The target is a ParB/Sulfiredoxin domain-containing protein from Cyanobacteriota: MARPRRSSADMVDSATKAGTAIQKQDRAVEAQAQEEKAKPSSWPLEKILDRSSNTRDIQVEHVEELMESIAVLGLLEPLVTDNRGRLLAGAHRRAAIHLLKDIDTKAYRRHFPNELVPVRIMPFDAEQDPDLALQVEVSENEKRRDYTPSEVKSLAAQLKEAGYVDVKGRPPKSKKALRPALEIIIGKSIRTVRRYLNTETGKSVTDVRLSETELEITALRRLRSELVRWQRSSLEPGVQELTPMDKDVAKLIRRINRKLDSVEG

The starting binder is a nanobody: QVQLQESGGGLVQAGGSLRLSCAASGSTLSGNLVGWYRQAPGKLRELVAAILSSGIILYADSVKGRFTISRDNAKNTVYLQMNSLKAEDTAVYYCNAGIKRDDDPDDYWGQGTQVTVSS

Predicted complex (target, then binder):
Amino acid sequence: MARPRRSSADMVDSATKAGTAIQKQDRAVEAQAQEEKAKPSSWPLEKILDRSSNTRDIQVEHVEELMESIAVLGLLEPLVTDNRGRLLAGAHRRAAIHLLKDIDTKAYRRHFPNELVPVRIMPFDAEQDPDLALQVEVSENEKRRDYTPSEVKSLAAQLKEAGYVDVKGRPPKSKKALRPALEIIIGKSIRTVRRYLNTETGKSVTDVRLSETELEITALRRLRSELVRWQRSSLEPGVQELTPMDKDVAKLIRRINRKLDSVEG
Amino acid sequence: QVQLQESGGGLVQAGGSLRLSCAASGSTLSGNLVGWYRQAPGKLRELVAAILSSGIILYADSVKGRFTISRDNAKNTVYLQMNSLKAEDTAVYYCNAGIKRDDDPDDYWGQGTQVTVSS
């Protein structure tokens, strides 16, 4: 859109900031060159080392949400380290992996077999060049992976399979809200997440009541899906007989279908 | 059998400090997840601070910069130093430890200690 207007005070400060900007740009070019040479690898979690107290901005709620998403999805973005395993980017993700190990060891082992964590290894020693390390860290924090709307929908589907719900406001007890989790995973605002999930959230002024209706519809669709899955396993050729339960399940599926048809938009 | 005993709670003026202690018996806290939770009346219990088995320390945003969690392995005790206390910090504070025997951590909770911050 339109550029902001510059004031006279901004012009007087420009010469000093231009010198600083040139030095910063030179370091950014060097950091980009390191990133282009970075190698994907796997690194033992215990050997991925904390580098500094720059983690002062770690938010426990953010770490908890990442841990829960990693338990379902695994680590979607590799950690970034120097050539000695010192962390350059991914502090929240590293803490979340450690938390997962502490509270759900089975999920941890499923996603990180042999305790190996995906990393991108930058080919320099961060202790020998702390200014470059800082610049790489800044570059990595600014350069977020751009997820396509299709990829975000795929992640949302996987989270929904794990019991996340797409609701406005507080989710039902023991459920996690889908959109805040996606906001953290993809590193975009809740507004951007809503846009990627399409027009489902651009609904009428009855959103509060529609939200309650959406929860009921979701529950009915899930119940129907489980009943159909059970029915398919019970009705395989050559091994299945129709029992009273088979007939009751068929009746319930039909009632659910009628209920869903009555609330069609 | 593992037991956690909190101490150090009480009444304090806003801006004051308290140090909570959680002494463990029946198992070591070293190498295990330990943390402090709090519950205000009418609210859900929330995590305040934790030390992971790795040594990583986490703080809730509401207490970051004011509270410090620490562990003394020789005394088998976890501390919560609470500075610059606010009325919003009034709650029952609980110590928690996730102690693993095999792959399944067992949760242990203390009985809680009341912290009341007067304005």
């Amino acid at each position: 859109m339109a550029r902001p207007r510059r004031s006279s005070a901004d012009m007087v400060d420009s010469a000093t900031k231009a010198g600083t900007a040139i030095q910063k740009q030179d370091r950014a070019v060097e950091a980009q060159a390191q990133e282009e040479k970075a190698k994907p690898s796997s690194w033992p979690l215990e050997k991925i080392l904390d580098r500094s107290s720059n983690t002062r901005d770690i938010q426990v709620e953010h770490v908890e949400e990442l841990m829960e998403s990693i338990a379902v999805l695994g680590l979607l973005e590799p950690l970034v380290t120097d050539n000695r395993g010192r962390l350059l980017a991914g502090a929240h993700r590293r803490a979340a992996i450690h938390l997962l190990k502490d509270i759900d060891t089975k999920a941890y082992r499923r996603h990180f077999p042999n305790e190996l964590v995906p990393v991108r290894i930058m080919p320099f020693d961060a202790e020998q060049d702390p200014d470059l390390a800082l610049q790489v860290e800044v570059s990595e924090n600014e350069k977020r992976r751009d997820y396509t709307p299709s990829e975000v929908k795929s992640l949302a589907a996987q989270l929904k399979e794990a019991g996340y719900v797409d609701v406005k406001g507080r989710p039902p007890k023991s459920k996690k809200a889908l959109r805040p989790a996606l906001e953290i995973i993809i590193g975009k605002s809740i507004r951007t997440v809503r846009r990627y999930l399409n027009t489902e959230t651009g609904k009428s002024v009855t959103d509060v009541r529609l939200s309650e209706t959406e929860l009921e519809i979701t529950a009915l669709r899930r119940l129907r899906s489980e009943l159909v899955r059970w029915q398919r396993s019970s009705l395989e050729p050559g091994v299945q007989e129709l029992t009273p339960m088979d007939k009751d399940v068929a009746k319930l599926i039909r009632r659910i279908n009628r209920k869903l048809d009555s609330v069609e938009g | 059998q593992v037991q956690l005993q909190e101490s150090g709670g009480g009444l304090v003026q806003a801006g004051g400090s308290l140090r909570l202690s959680c002494a463990a018996s029946g198992s070591t806290l070293s190498g295990n997840l330990v943390g402090w939770y709090r519950q205000a009346p009418g609210k859900l219990r929330e995590l305040v601070a934790a030390i992971l088995s790795s040594g990583i320390i986490l703080y809730a945003d509401s207490v970051k910069g004011r509270f410090t969690i620490s562990r003394d392995n020789a005394k088998n005790t976890v501390y919560l130093q609470m500075n610059s206390l606010k009325a919003e910090d009034t709650a029952v504070y609980y110590c928690n430890a996730g102690i693993k025997r095999d792959d399944d951590p067992d949760d242990y909770w203390g009985q809680g200690t009341q912290v009341t911050v007067s304005s």

The site is mostly helical. Target Val60, Ala95, His98 and Leu99 form a largely nonpolar patch under the nanobody's CDR2 loop, with Asp102 alongside, while CDR3 reaches toward target Thr105 and Arg109. Numbering is sequential along each chain, not an antibody scheme.

Every structure here, and every verdict on a change, is computed rather than measured. Each design alters the parent, meaning the best binder so far, and its changes carry forward only if it ranks better.

What do Leu33→Ser and Leu58→Ile do together? Leu33, in CDR1, rests against target Asp102, and Leu58, in CDR2, against target Val60.

Result: The design ranks far worse, and no reliable pose emerges. Serine removes nonpolar surface and isoleucine branches closer to the backbone, so either might disturb the fit.

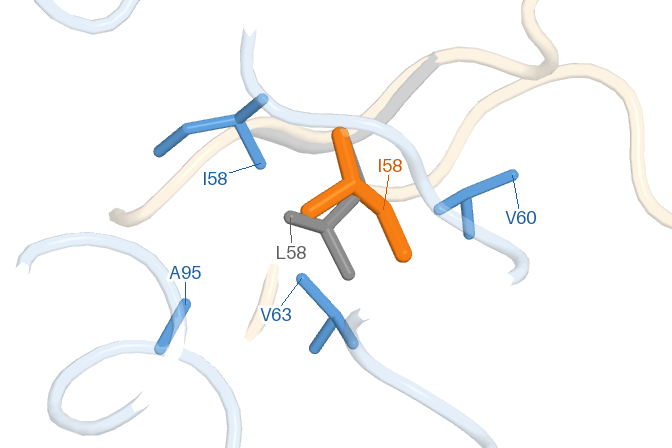
Leu58→Ile laid onto the parent's pose, with the old side chain gray, the new one orange, and target Ile58, Val60, Val63 and Ala95 blue. Here and below, any dashes link polar atoms that lie close in one sampled model; the discussion ignores those that don't recur across predictions.

How does Ile56→Leu fare? This CDR2 isoleucine lies against target Ala95 and His98.

Result: It is predicted to bind more weakly. Leucine keeps the contact with Ala95 but loses His98, suggesting that shape matters here as well as hydrophobicity.

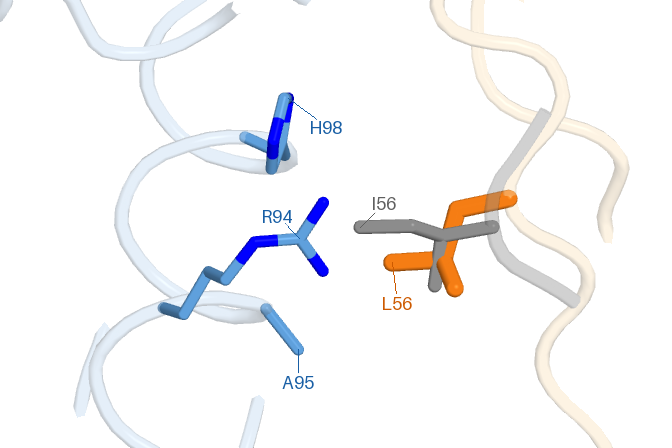
Ile56→Leu beside target Arg94, Ala95 and His98.

What about Ser54→Thr, which adds a methyl group to a CDR2 residue touching target His98?

Result: This is a far poorer predicted binder, with no dependable placement on the target. There may be too little room beside the histidine for a branched side chain.

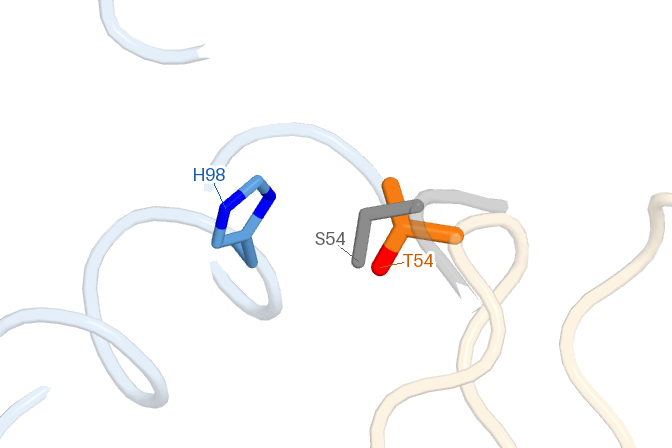
Ser54→Thr next to target His98.

What happens with Ser53→Thr and Asp104→Asn? Ser53, in CDR2, hydrogen-bonds to target Asp102 through its backbone and side chain. Binder Asp104, in CDR3, only grazes target Lys106.

Result: The design ranks about the same, so the parent stays. Threonine preserves the hydrogen bonds, probably because it retains a hydroxyl, and also presses against Asp102. The asparagine brushes target Ile103, Asp104 and Thr105.

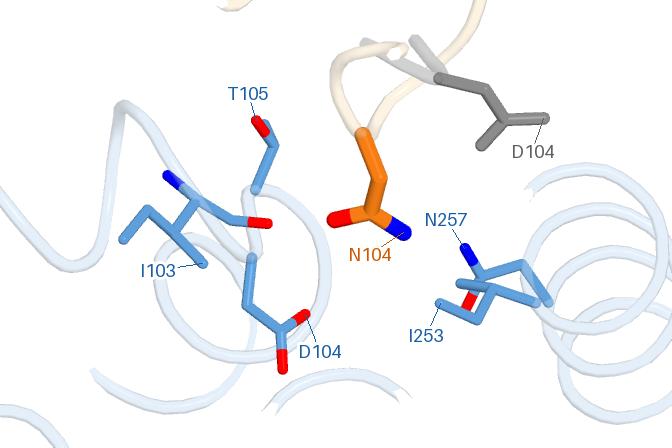
Asp104→Asn near target Ile103, Asp104 and Thr105, with the parent laid onto the new pose.

What does Tyr59→Val do? This CDR2 tyrosine makes only glancing contact with target Ile58 and Val60.

Result: The design is predicted to bind more tightly and becomes the parent. Valine touches the same residues just as lightly, and binder Lys64 loses its hydrogen bond to the backbone of target Ile58. The contacts do not explain the gain.

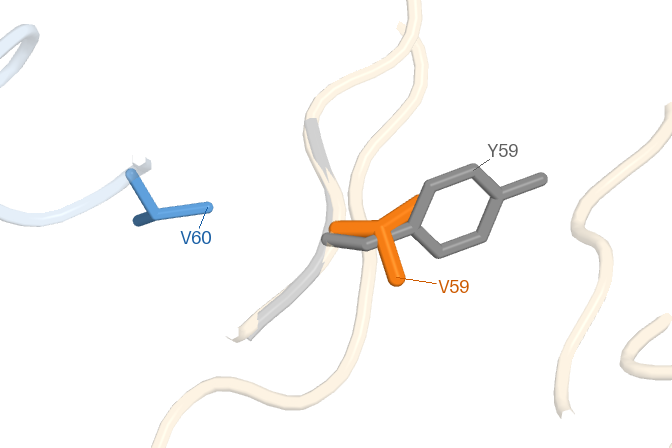
Tyr59→Val near target Val60, with the previous binder laid onto the new pose.

How does Ser54→Asn compare, putting an amide where serine meets target His98?

Result: It ranks worse, although asparagine keeps that contact and adds a hydrogen bond to the histidine. Fitting in the larger side chain may cost more than the bond returns.

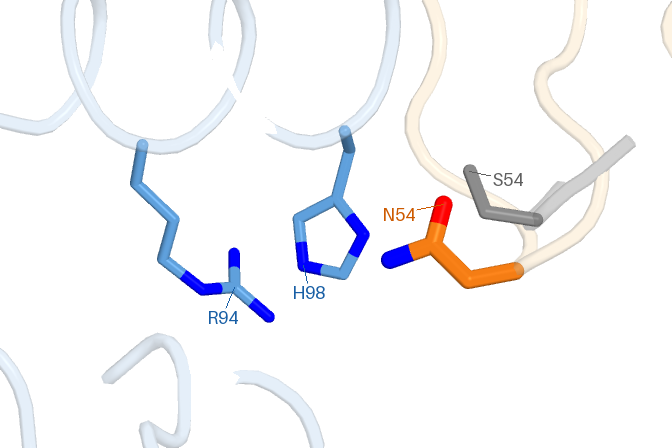
Ser54→Asn with target Arg94 and His98.

What comes of Pro105→Val and Asp106→Thr in CDR3? The proline skims target Ile103, and the aspartate skims target Ala250.

Result: The pair is predicted to bind better, and both changes carry forward. Val105 settles against target Ile103, while Thr106 has no lasting target contact. Binder Lys64 and Lys100 stop leaning on target Asp57 and Asp102, respectively. The new hydrophobic pairing is a plausible cause, but neither change is tested alone.

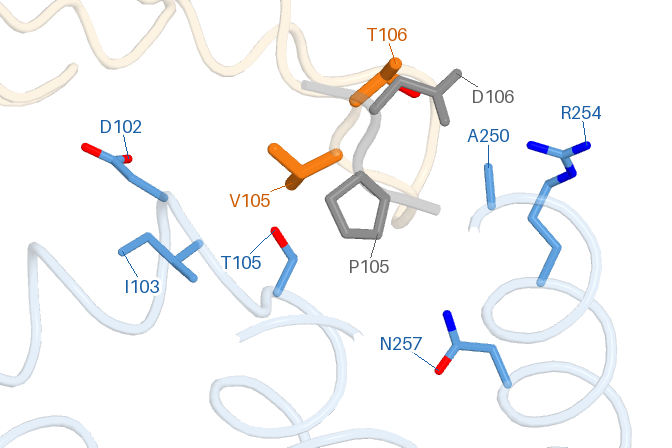
Pro105→Val and Asp106→Thr among target residues including Ile103, Thr105 and Ala250.

What if Leu33→Phe accompanies Ser53→Arg? Leu33 now touches target Asp102 and Ile103, and Ser53 still hydrogen-bonds to Asp102.

Result: Predicted binding is essentially unchanged, and the parent is kept. Phenylalanine contacts target Leu99 and Asp102. Arginine keeps the backbone hydrogen bond and forms a salt bridge with Asp102, but brings its positive charge near target Lys101. Elsewhere, binder Leu47 and Leu58 gain contacts, while binder Lys100 loses its hydrogen bond to the backbone of target Lys101. Gains and losses may cancel.

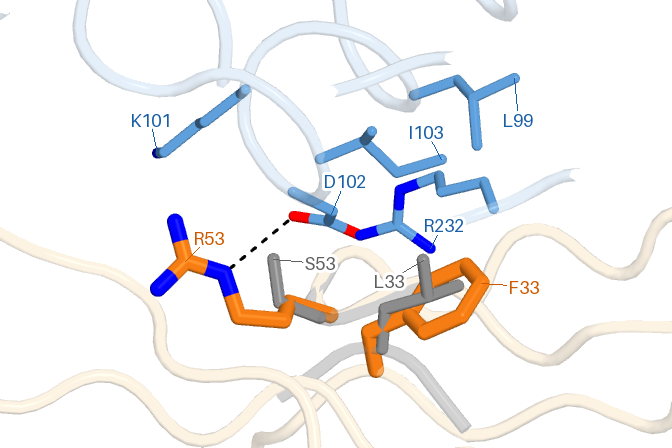
Leu33→Phe and Ser53→Arg around target Leu99, Lys101, Asp102 and Ile103.

Where do Ile56→Val and Asp103→Tyr lead? Ile56 sits on target Ala95 and His98. Asp103, in CDR3, lies against target Thr105 and Arg109, forming a salt bridge with the arginine.

Result: The design is far inferior by the score. Valine retains the isoleucine's partners, but tyrosine finds no steady contact. Binder Ser54 gains a hydrogen bond to target His98, and binder Lys100 again touches target Asp102. The lost charge pair is the likelier culprit, though valine may contribute.

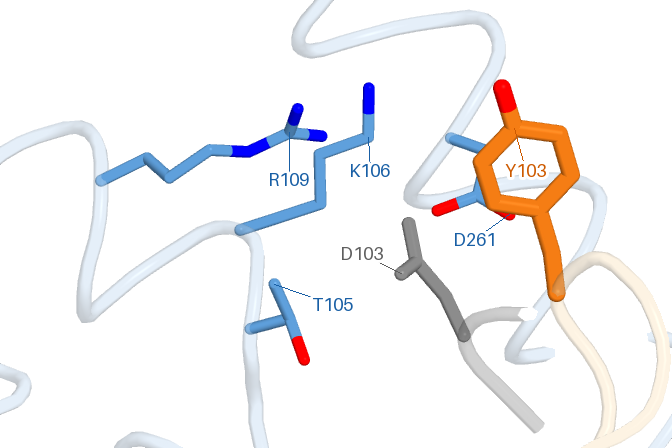
Asp103→Tyr near target Thr105, Lys106 and Arg109.

How do Asn96→Asp and Asp103→Gln play out in CDR3? Asn96 has no consistent target contact, while Asp103 pairs with target Arg109.

Result: The design is predicted to bind worse, and its pose shifts. Asp96 also lacks a steady partner. Glutamine trades Arg109 for a hydrogen bond with target Lys106, and binder Leu33 loses target Ile103. A neutral amide may be a poor substitute for the acid, although the new charge at position 96 could also matter.

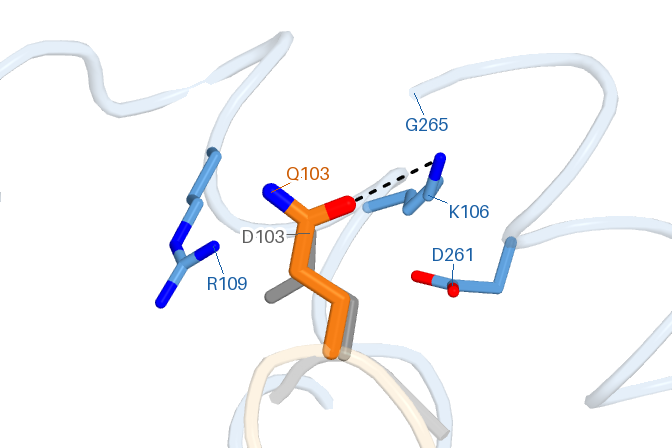
Asp103→Gln near target Lys106 and Arg109, with the parent laid onto the new pose.

What is the effect of Ser54→Gly with Asp107→Pro? Ser54 contacts target His98, and Asp107, in CDR3, forms a salt bridge with target Arg232.

Result: This is a poorer predicted binder. Glycine hardly reaches His98, and proline loses the salt bridge. Binder Leu47 picks up target Val60, but binder Leu33 loses target Ile103 and binder Lys100 loses its bond to the target backbone. Both changes remove interactions and alter backbone flexibility, so either could be responsible.

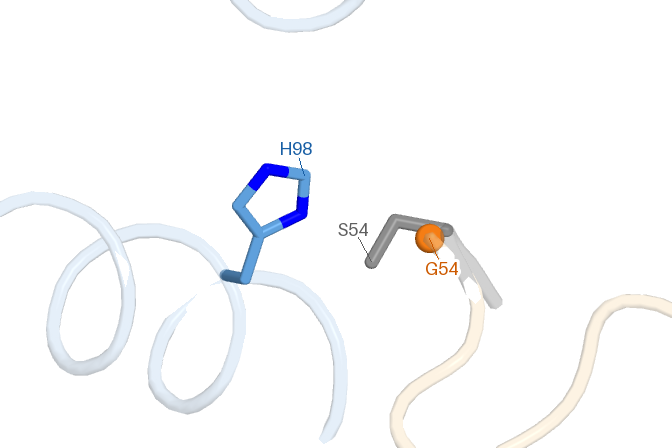
Ser54→Gly beside target His98.

What about Leu33→Ala with Asp104→Asn? Leu33 lies against target Asp102 and Ile103, and in this parent binder Asp104 forms a salt bridge with target Lys106.

Result: The design ranks better and becomes the parent. Alanine keeps only Asp102, asparagine just grazes Lys106, and binder Lys100 loses its hydrogen bond to the target backbone. These thinner contacts do not account for the improvement. The earlier Asp104→Asn design had a different parent and companion change, so it cannot settle the credit.

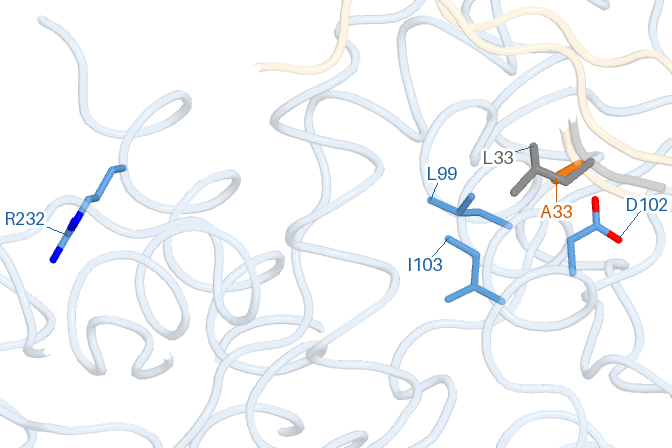
Leu33→Ala with target Leu99, Asp102, Ile103 and Arg232.

What follows from Ser54→Tyr and Ile56→Asp? Both original residues touch target His98, and Ile56 also meets target Ala95.

Result: The design is predicted to bind far more weakly and has no trustworthy pose. Tyrosine may crowd the histidine, while aspartate would put a charge where a nonpolar side chain sat.

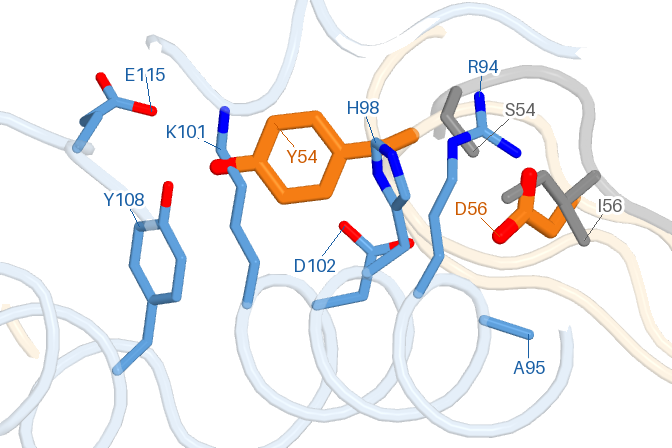
Ser54→Tyr and Ile56→Asp laid onto the parent's pose, near target Arg94, Ala95, His98 and Lys101.

And Ser54→Arg alone, which swaps the serine against target His98 for a long, positive side chain?

Result: It ranks far worse, and its position on the target is uncertain. Charge may play a part, but limited space would fit the results for every larger residue tried here.

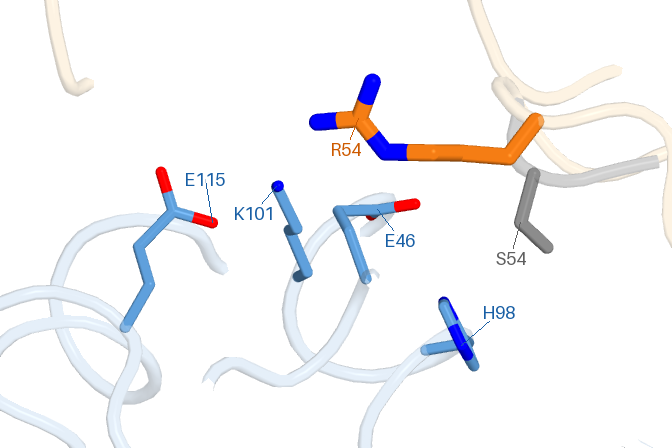
Ser54→Arg among target Glu46, His98, Lys101 and Glu115.

How does Ser53→Gln fare, replacing the hydroxyl that bonds to target Asp102 with a longer amide?

Result: It is predicted to bind far worse, with no convincing pose. Size alone is an unlikely explanation, since arginine is tolerated alongside Phe33. Glutamine may suffer from offering the aspartate neither a short-reach hydroxyl nor a positive charge.

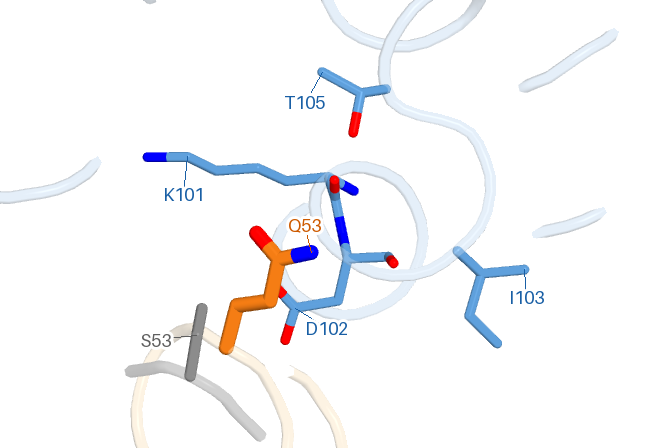
Ser53→Gln laid onto the parent's pose, beside target Lys101, Asp102, Ile103 and Thr105.

What do Ser53→Lys and Leu58→Ser do? Ser53 bonds to target Asp102, while Leu58 now nestles among target Val60, Val63 and Leu99.

Result: The design is a far poorer predicted binder and cannot be placed reliably. Serine probably leaves the hydrophobic patch poorly covered, and lysine may not reproduce arginine's hydrogen-bonding geometry despite sharing its charge. Their effects cannot be separated.

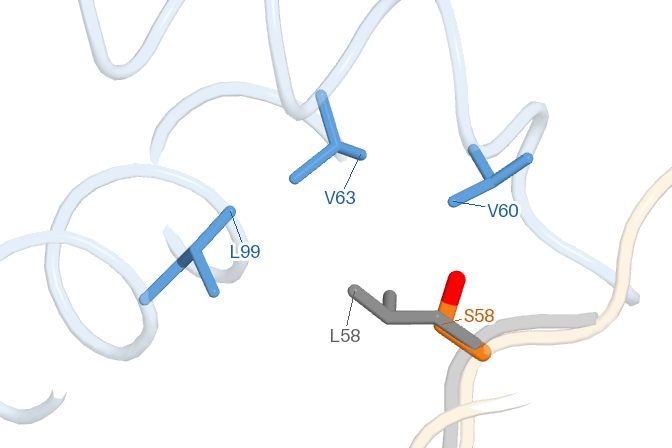
Leu58→Ser laid onto the parent's pose, facing target Val60, Val63 and Leu99.

The best design overall carries Leu33→Ala, Tyr59→Val, Asp104→Asn, Pro105→Val and Asp106→Thr. It ranks far better than the starting nanobody, and its interface is predicted with confidence.

Its sequence is: QVQLQESGGGLVQAGGSLRLSCAASGSTLSGNAVGWYRQAPGKLRELVAAILSSGIILVADSVKGRFTISRDNAKNTVYLQMNSLKAEDTAVYYCNAGIKRDDNVTDYWGQGTQVTVSS

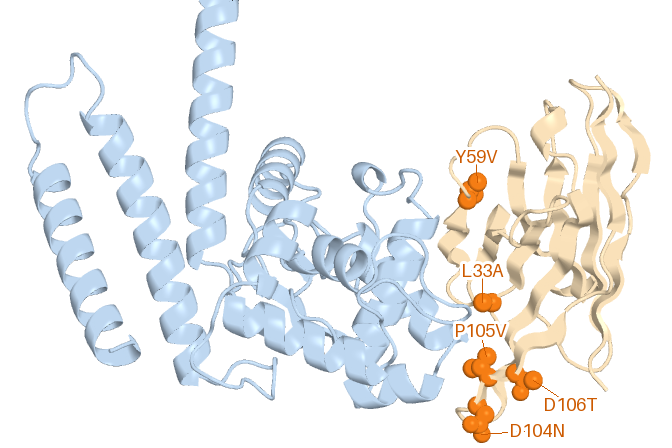
The final complex, with the target pale blue, the binder pale orange, and side chains that differ from the start as orange spheres.

Against this target, the predictions favor a CDR2 that combines hydrophobic packing with small polar residues. Binder Leu52, Ile56 and Leu58 cover the patch formed by target Val60, Val63, Ala95, His98 and Leu99, with isoleucine preferred over leucine at position 56. Binder Ser54 fits against target His98, and every design that replaces it ranks worse. Binder position 53 calls for hydrogen bonding to target Asp102: serine supplies it, and threonine and arginine are each tolerated in a paired change.

In CDR3, the predictions favor an acid at binder position 103 facing target Arg109. Binder Val105 against target Ile103 and a small Ala33, in CDR1, against target Asp102 also feature, though each arrives with a second change. At binder position 59, valine is preferred to tyrosine for reasons the contacts leave open.

The predictions argue against anything larger than serine at binder position 54 and against glutamine at 53. With less certainty, because the evidence comes from paired changes, they also discourage polar residues at 56 or 58 and removing the negative charge at 103.